# Designing a minibinder for a rhodanese domain

The target is a rhodanese domain-containing protein from a Hyphomicrobiales bacterium.

Target sequence: MTFKIVALEDIGSDTLLDVREIGEFEAGCFDNAQHVALSKLSLTVDVMQEFDKTHTYILYCVKGMRARNAAQIMRDGGFENVCLLDRGYA

Starting binder sequence: MKELKEKLKGMSKEEVRKEIEKEMRKLLKELKKMKKNGGSIAQLKKILKELKELLRIAKEFGVDPNKFLPVINEIMEVMGDVMEQLQ

Predicted structure:
């Protein structure tokens, strides 16, 4: 249930995931963010089973609720280092 | 896929990444046709299987699968639309 919080200034080269819907992402996002919509995440995690489960992902949305739900889906999919960004984008 | 692996031998990692992305874009094109013309669950499962195999090939040639998240996301968006049509 609890996820590590990472400051935007500290993300370095870790993968930053925007879990908002495509329309929100296209309207604006943090630099270097990759888009993986929460609405598609269960299917996406199935494909990501080929990925390194120890890789660090930092998730964000607008207010934090979608990001936390997304992080839980990824953790349930076996991802070991799923974090939340300290802020959202709006 | 055996033919793809042979084609990739001797290529740089960046060339391998580009070739694999090209194959993923073919899958995306197939999905877009299904969205327009109709598709089946069997066709969607085949695309998912091919996508996973392309990711396995990427790892075999030392390419980080995270490099493909943009094209994977495009594929998942269209796949979701096709799945909704099949309900």
């Amino acid at each position: 249930m609890t996820f590590k919080i990472v400051a935007l200034e500290d993300i370095g080269s870790d993968t930053l995931l925007d879990v908002r819907e495509i329309g929100e992402f296209e309207a604006g996002c943090f630099d270097n963010a990759q888009h993986v919509a929460l609405s598609k995440l269960s299917l996406t995690v199935d494909v990501m089973q080929e990925f390194d489960k120890t890789h660090t992902y930092i998730l964000y949305c607008v207010k934090g609720m979608r990001a936390r739900n997304a992080a839980q889906i990824m953790r349930d999919g076996g991802f070991e280092n799923v974090c939340l960004l300290d802020r959202g984008y709006a | 896929m055996k033919e793809l692996k042979e084609k990739l031998k001797g290529m740089s990692k960046e060339e391998v990444r580009k070739e694999i992305e090209k194959e993923m874009r073919k899958l995306l094109k197939e999905l877009k046709k299904m969205k327009k013309n109709g598709g089946s669950i069997a066709q969607l499962k085949k695309i998912l299987k091919e996508l996973k195999e392309l990711l396995r090939i990427a790892k075999e040639f030392g390419v980080d699968p995270n490099k493909f998240l943009p094209v994977i996301n495009e594929i998942m968006e269209v796949m979701g639309d096709v799945m909704e049509q099949l309900q």

All structures and binding effects here are model predictions, not experimental findings.

## Around target Glu50 and Phe51

Q: Binder Asn66, in helix 4, touches target Phe51 and hydrogen-bonds to Tyr57. Is N66D predicted to bind better or worse than the template (the best design so far)?

A: Worse. Asp66 keeps those contacts and adds hydrogen bonds to target Thr15 and His55, but contacts with Lys40, Leu43 and Thr44 fall away elsewhere. Burying a charge beside aromatic rings may cost more than the new bonds repay.

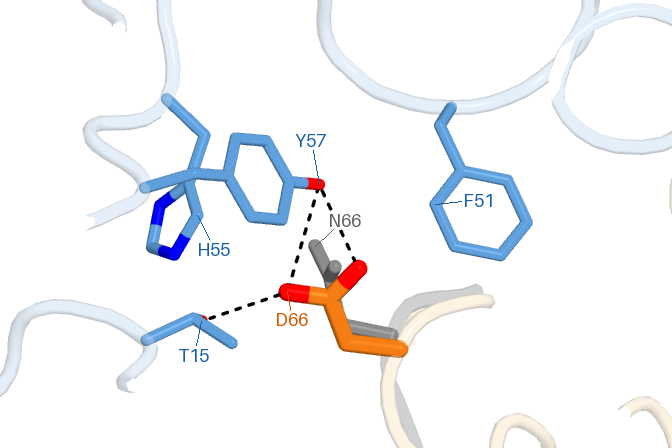
N66D beside target Thr15, Phe51, His55 and Tyr57, with the old side chain gray, the new one orange and target residues blue. Here and below, any dashes link polar atoms that lie close in one sampled model; the description keeps to bonds found in a majority of the models.

Q: Binder Arg56, in helix 3, forms a salt bridge with target Glu50. How would R56G change the modelled interaction?

A: It likely wouldn't. Gly56 only grazes Glu50. Binder Lys59 also pairs with that glutamate, which may make the arginine dispensable.

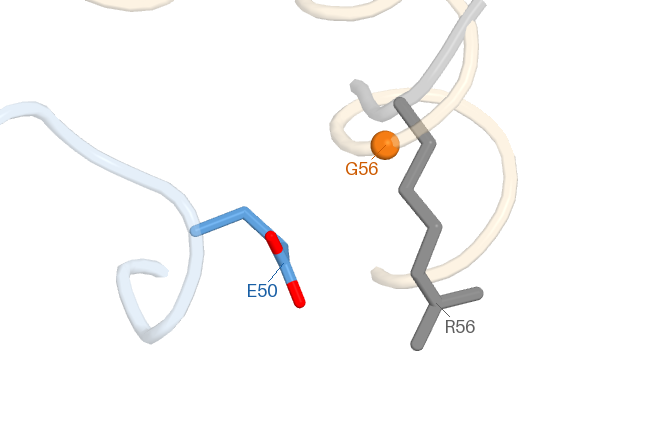
R56G beside target Glu50.

Q: Is there any predicted binding penalty from R56N, which replaces the same salt-bridging arginine?

A: None, and no bonus either. Asn56 rests against target Glu50 without a charge, again suggesting that this bridge contributes little.

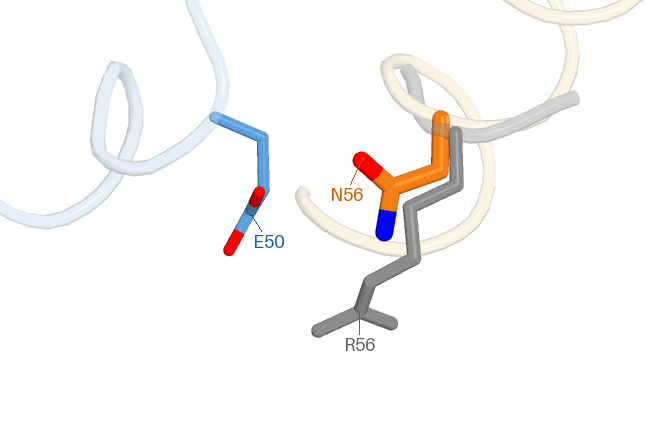
R56N beside target Glu50.

Q: Is N66L, replacing the asparagine that touches target Phe51 and bonds to Tyr57, predicted to bind more strongly?

A: Yes, and this candidate becomes the template. Leu66 gives up the hydrogen bond but lies against target Phe51, His55 and Tyr57, while binder Asn73 gains a bond to the His35 backbone. The aromatic patch probably prefers a nonpolar partner.

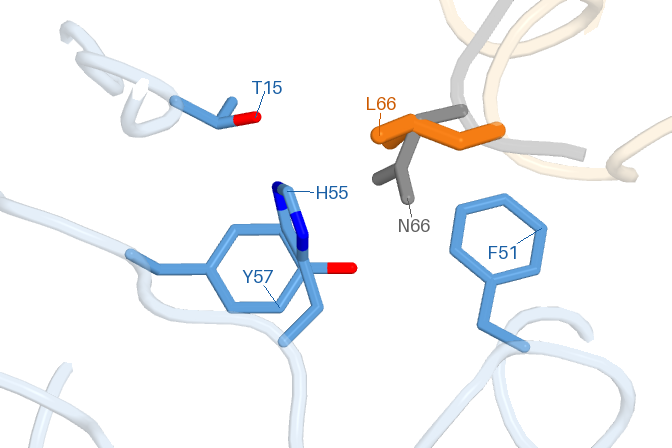
N66L beside target Thr15, Phe51, His55 and Tyr57.

Q: Binder Leu69, in helix 4, contacts target Gln34, Val36 and Phe51. True or false: with L69K, predicted binding falls short of the template's.

A: True, by a wide margin. No reliable bound arrangement emerges, so the lysine's contacts are unknown. A charge probably fits poorly between the nonpolar Val36 and Phe51.

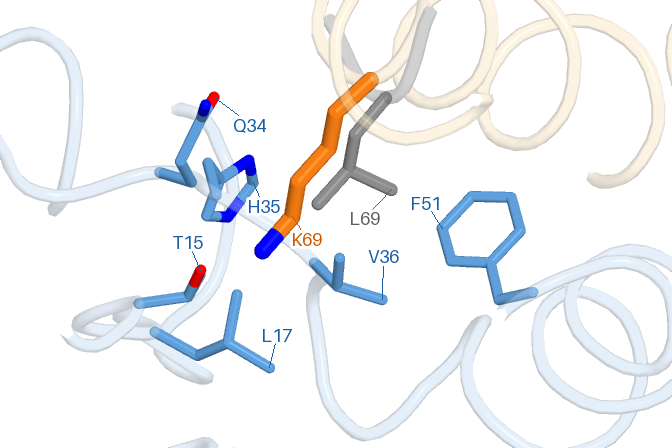
L69K laid onto the template's pose, near target Gln34, Val36 and Phe51.

## Across helices 3 and 4

Q: A candidate combines E21K, L66N, L69F and M76F. Binder Glu21 has no lasting target contact, Leu66 and Leu69 adjoin target Phe51, and Met76 touches target Leu43, Thr44 and Val47. Is predicted binding better or worse?

A: Much worse. Phe69 additionally reaches target Leu17 and Met48, Phe76 keeps the methionine's partners, Lys21 stays clear, and binder Lys59 loses Glu50. Restoring Asn66 undoes an earlier gain, and the rings may crowd the interface, but these effects cannot be separated.

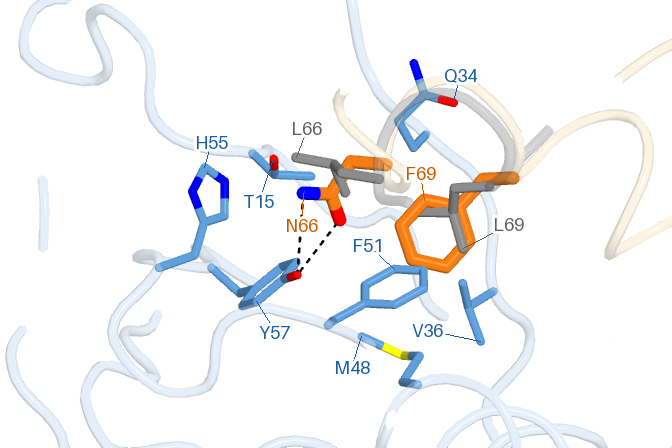
L69F and L66N near target Gln34, Val36, Met48, Phe51 and Tyr57.

Q: Binder Leu48 touches target Leu43, Leu55 and Arg56 meet target Glu50, and Leu69 lies against target Gln34, Val36 and Phe51. How would L48K, L55F, R56K and L69F together change the modelled interaction?

A: They would weaken it. Lys48 forms a salt bridge with target Asp46, Phe55 spreads onto Val47 and Phe51, and Lys56 touches Glu50 without a bridge. Phe69 gains Leu17 but loses Phe51. The larger rings may disturb the fit, though no substitution is isolated.

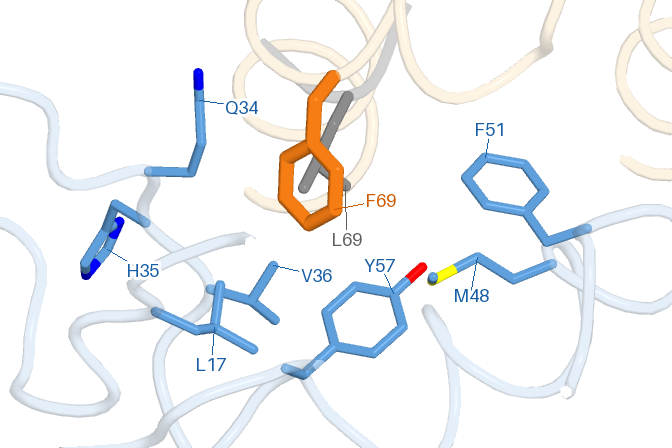
L69F near target Leu17, Gln34, Val36 and Phe51.

Q: Binder Met79, in helix 4, rests on target Leu43. Any predicted penalty from M79L?

A: None; it's a bonus, and the template now carries it. Leu79 only skims Leu43, binder Met83 takes up that contact, and some nonpolar contacts disappear elsewhere. The contacts do not explain the gain.

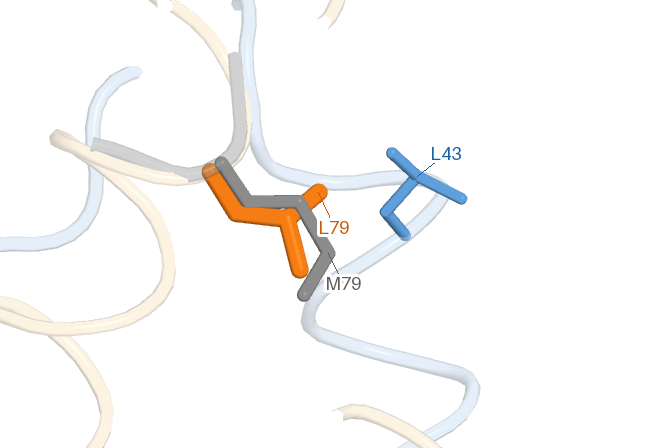
M79L beside target Leu43.

Q: Binder Lys33, in helix 2, makes no consistent target contact. Is K33R predicted to bind more strongly?

A: No, it appears comparable. Arg33 keeps the positive charge and likewise stays off the interface.

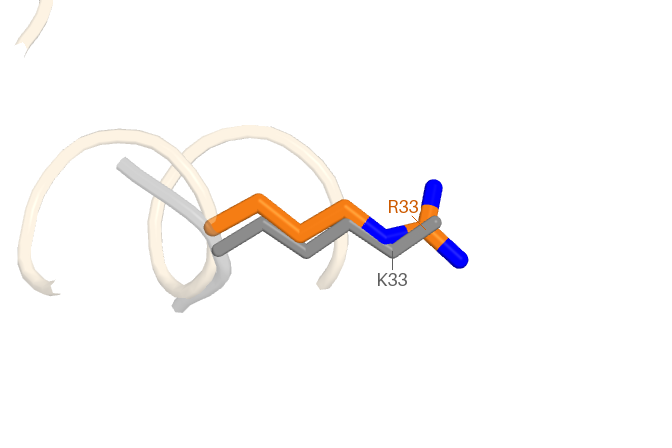
K33R, with no target residue close enough to draw.

## Target Val47 and the neighboring aromatic patch

Q: Binder Leu51, in helix 3, sits against target Val47. True or false: L51R is expected to bind less well than the template.

A: True, much less well. Arg51 bonds to the target's Leu43 backbone and pairs with Asp46, while binder Lys52 loses Asp46 and Val47. The arginine probably displaces a useful neighbor while bringing charge onto a nonpolar spot.

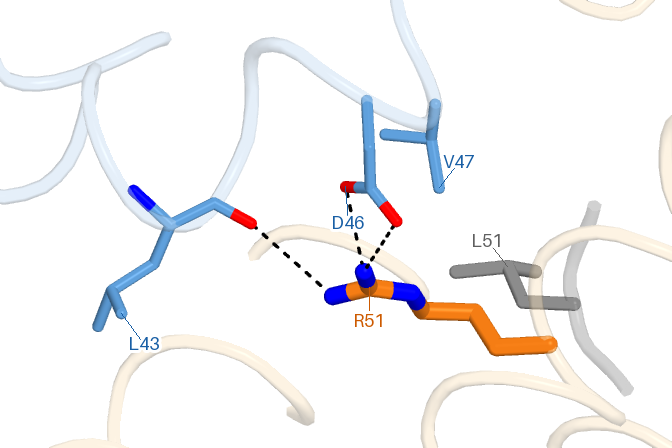
L51R beside target Leu43, Asp46 and Val47.

Q: Binder Leu66 covers target Phe51, His55 and Tyr57. Would L66R bind better or worse in the model?

A: Far worse. Arg66 keeps those partners and hydrogen-bonds to target Thr15 and His55. As with aspartate, the added bonds seem unable to offset a charge on this patch.

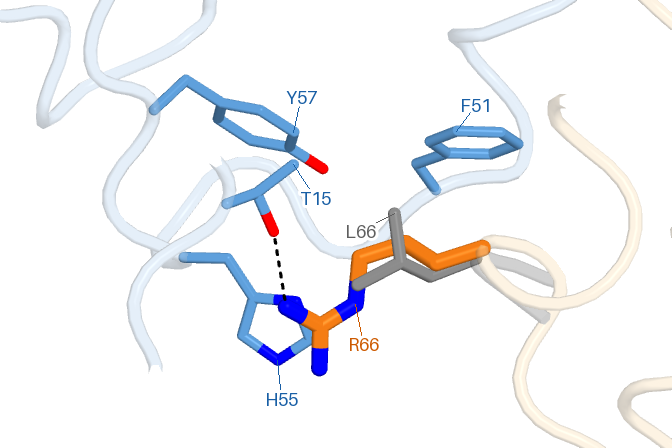
L66R beside target Thr15, Phe51, His55 and Tyr57.

Q: How would L51M, replacing the binder leucine against target Val47, change the predicted interaction?

A: It likely wouldn't. Met51 preserves the Val47 contact. Set beside the arginine result, this suggests that nonpolar character matters more here than exact shape.

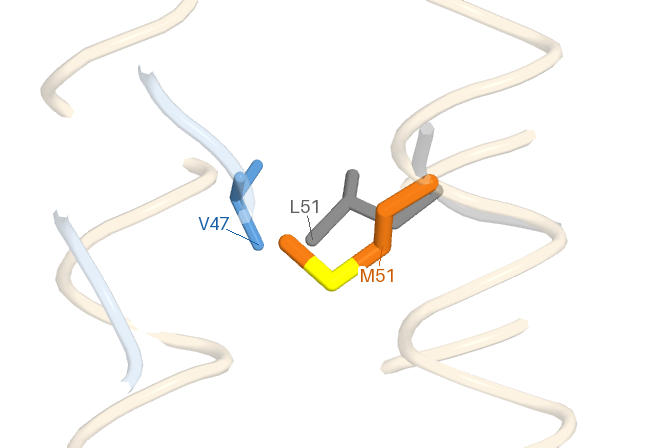
L51M beside target Val47.

## Along target His35 and Leu43

Q: Binder Met76, in helix 4, now touches target Leu43 and Thr44. Any predicted penalty from M76L?

A: Yes, a large one. Leu76 keeps both and adds Val47, but binder Asn73 loses a hydrogen bond to target His35, Glu77 leaves Ile22, and Met83 leaves Leu43. A branched side chain may seat the helix less well than flexible methionine does.

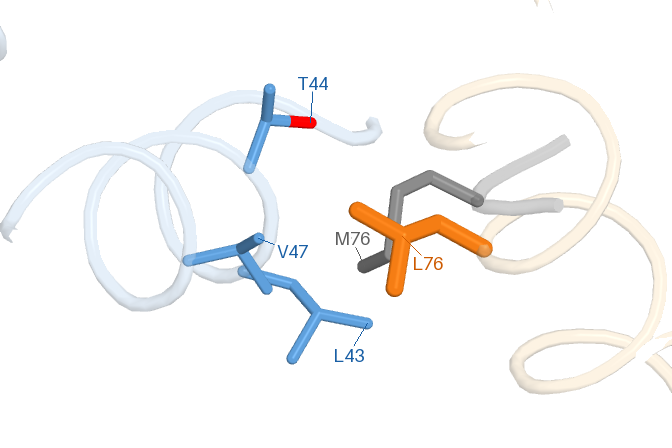
M76L beside target Leu43, Thr44 and Val47.

Q: Binder Leu28 and Lys49 lack regular target contacts, Asn73 bonds to the side chain and backbone of target His35, and Met83 touches target Leu43. Is a candidate with L28K, K49N, N73S and M83L predicted to bind more strongly?

A: Yes, and all four pass into the template. Ser73 retains just the backbone bond, Leu83 hardly reaches Leu43, and Lys28 and Asn49 stay clear. Binder Leu55 regains target Phe51, which may help, but no single substitution can be credited.

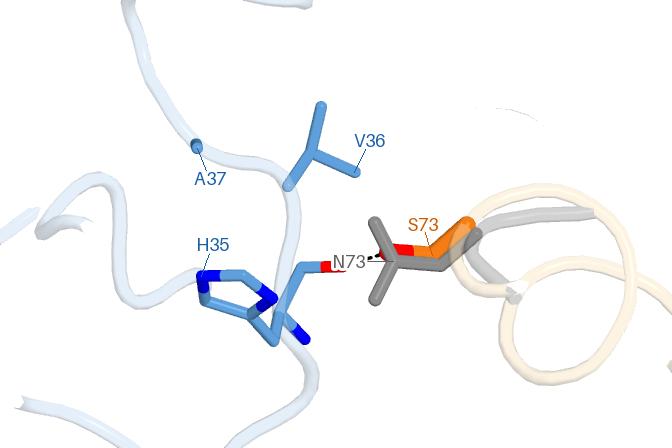
N73S beside target His35, Val36 and Ala37.

Q: Binder Lys52 pairs with target Asp46, Leu55 and Ile72 both touch target Val47 and Phe51, and Leu69 meets target Gln34 and Phe51. True or false: K52R, L55I, L69Y and I72H together lower predicted binding.

A: True, sharply. The model cannot place this candidate with confidence. More polar rings at 69 and 72 may disrupt the nonpolar center, though the individual effects are unknown.

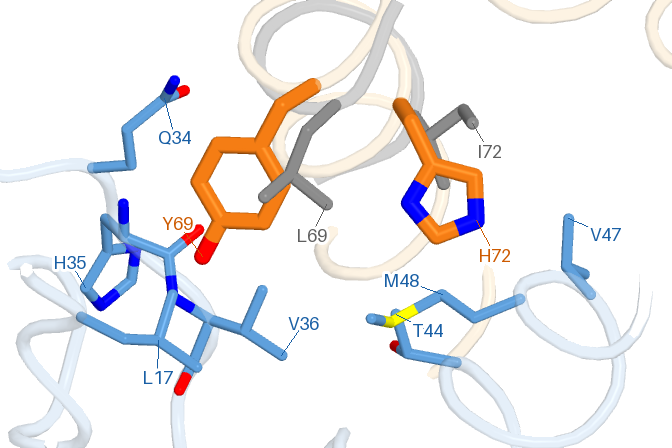
L69Y and I72H laid onto the template's pose, near target Gln34, Val36, Val47 and Met48.

Q: Binder Ser73 hydrogen-bonds to the backbone of target His35. Is S73L predicted to bind better or worse?

A: Neither; about the same. Leu73 trades the bond for contact with target Gln34 and Val36, and binder Asp81 gains a salt bridge with Lys40. These gains may balance the lost bond and some lost packing nearby.

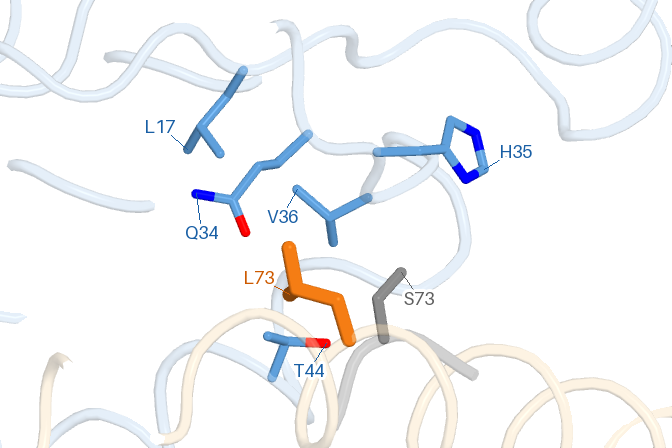
S73L beside target Gln34, His35 and Val36.

Q: Binder Glu6, Lys33 and Glu84 have no persistent target contacts, and Leu83 brushes target Leu43. How would E6K, K33R, L83M and E84K change the modelled interaction?

A: They likely wouldn't. Met83 recovers its contact with Leu43, and the others remain uninvolved. This edge of the interface seems tolerant.

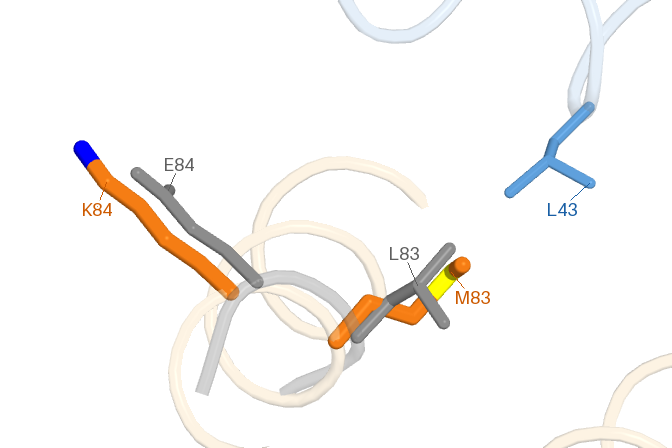
L83M and E84K near target Leu43.

## Positions 66 and 69 with their neighbors

Q: Binder Arg56 and Lys59 form salt bridges with target Glu50, while Leu66 and Leu69 flank target Phe51. Any predicted penalty from combining R56L, K59N, L66M and L69Y?

A: Yes, a heavy one. Leu56 and Asn59 still meet Glu50, but neither supplies a charge. Met66 keeps the aromatic patch, and Tyr69 extends to target Leu17, Val36, Met48 and the His35 backbone. Losing both bridges or enlarging position 69 could be responsible.

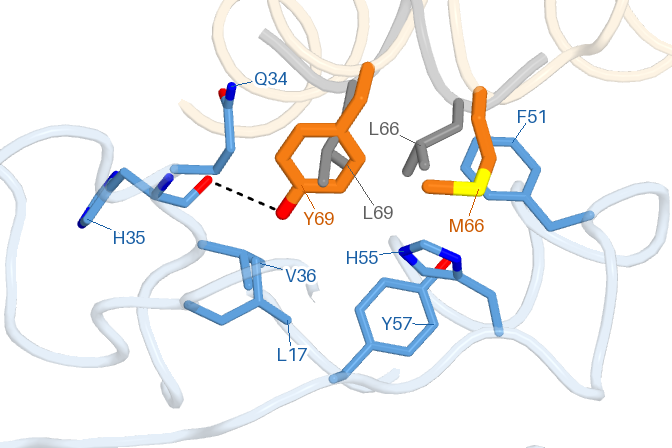
L69Y and L66M near target Leu17, His35, Val36, Phe51 and Tyr57.

Q: Binder Lys52 pairs with target Asp46, Leu66 covers the aromatic patch, Ser73 bonds to target His35, and Leu83 skims target Leu43. Is a candidate with K52E, L66K, S73G and L83Y predicted to bind more strongly?

A: No, it appears to bind far more weakly. Glu52 trades the salt bridge for a hydrogen bond to target Gln49, Lys66 lies on the aromatic patch, Gly73 loses its bond, and Tyr83 makes no stable contact. Charge at 66 and repulsion from Asp46 are plausible causes, though neither is isolated here.

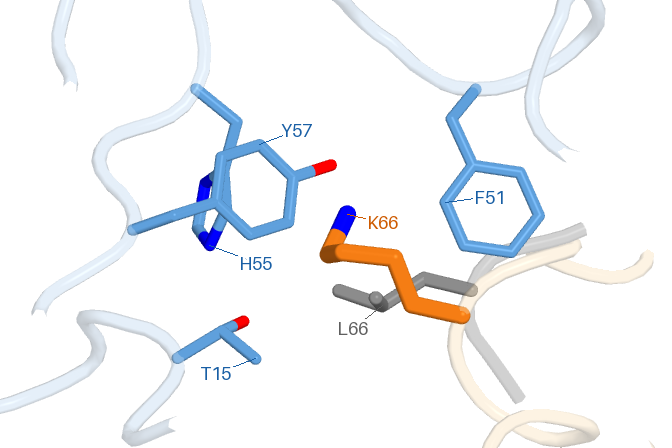
L66K beside target Thr15, Phe51, His55 and Tyr57.

## What this target wants from a binder

The best design carries L28K, K49N, N66L, N73S, M79L and M83L. It is predicted to bind far better than the starting design, with a confidently modelled interface.

Final binder sequence: MKELKEKLKGMSKEEVRKEIEKEMRKLKKELKKMKKNGGSIAQLKKILNELKELLRIAKEFGVDPLKFLPVISEIMEVLGDVLEQLQ

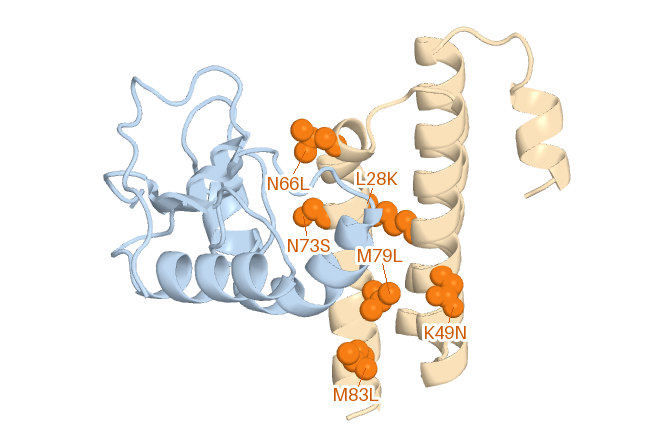
The final complex, with the target pale blue, the binder pale orange and side chains that differ from the start as orange spheres.

The predictions favor a nonpolar center, with binder Leu51, Leu55, Leu66, Leu69 and Ile72 covering target Val47, Phe51 and their neighbors. Leucine is the best residue tried at 66 and 69, while 51 accepts leucine or methionine. Near target Leu43, they favor methionine over leucine at binder position 76, but leucine over methionine at 79.

Around that center, the best design keeps salt bridges from binder Lys52, Lys59 and Glu77 to target Asp46, Glu50 and Lys40 respectively, though none is tested alone. Position 56 tolerates losing its charge, and 73 works with either serine or leucine.

The predictions argue against charges at binder positions 51, 66 and 69, even where they bring new hydrogen bonds or salt bridges. Aromatic rings at 69 also warrant caution: every candidate carrying one fares worse, although each has other substitutions too.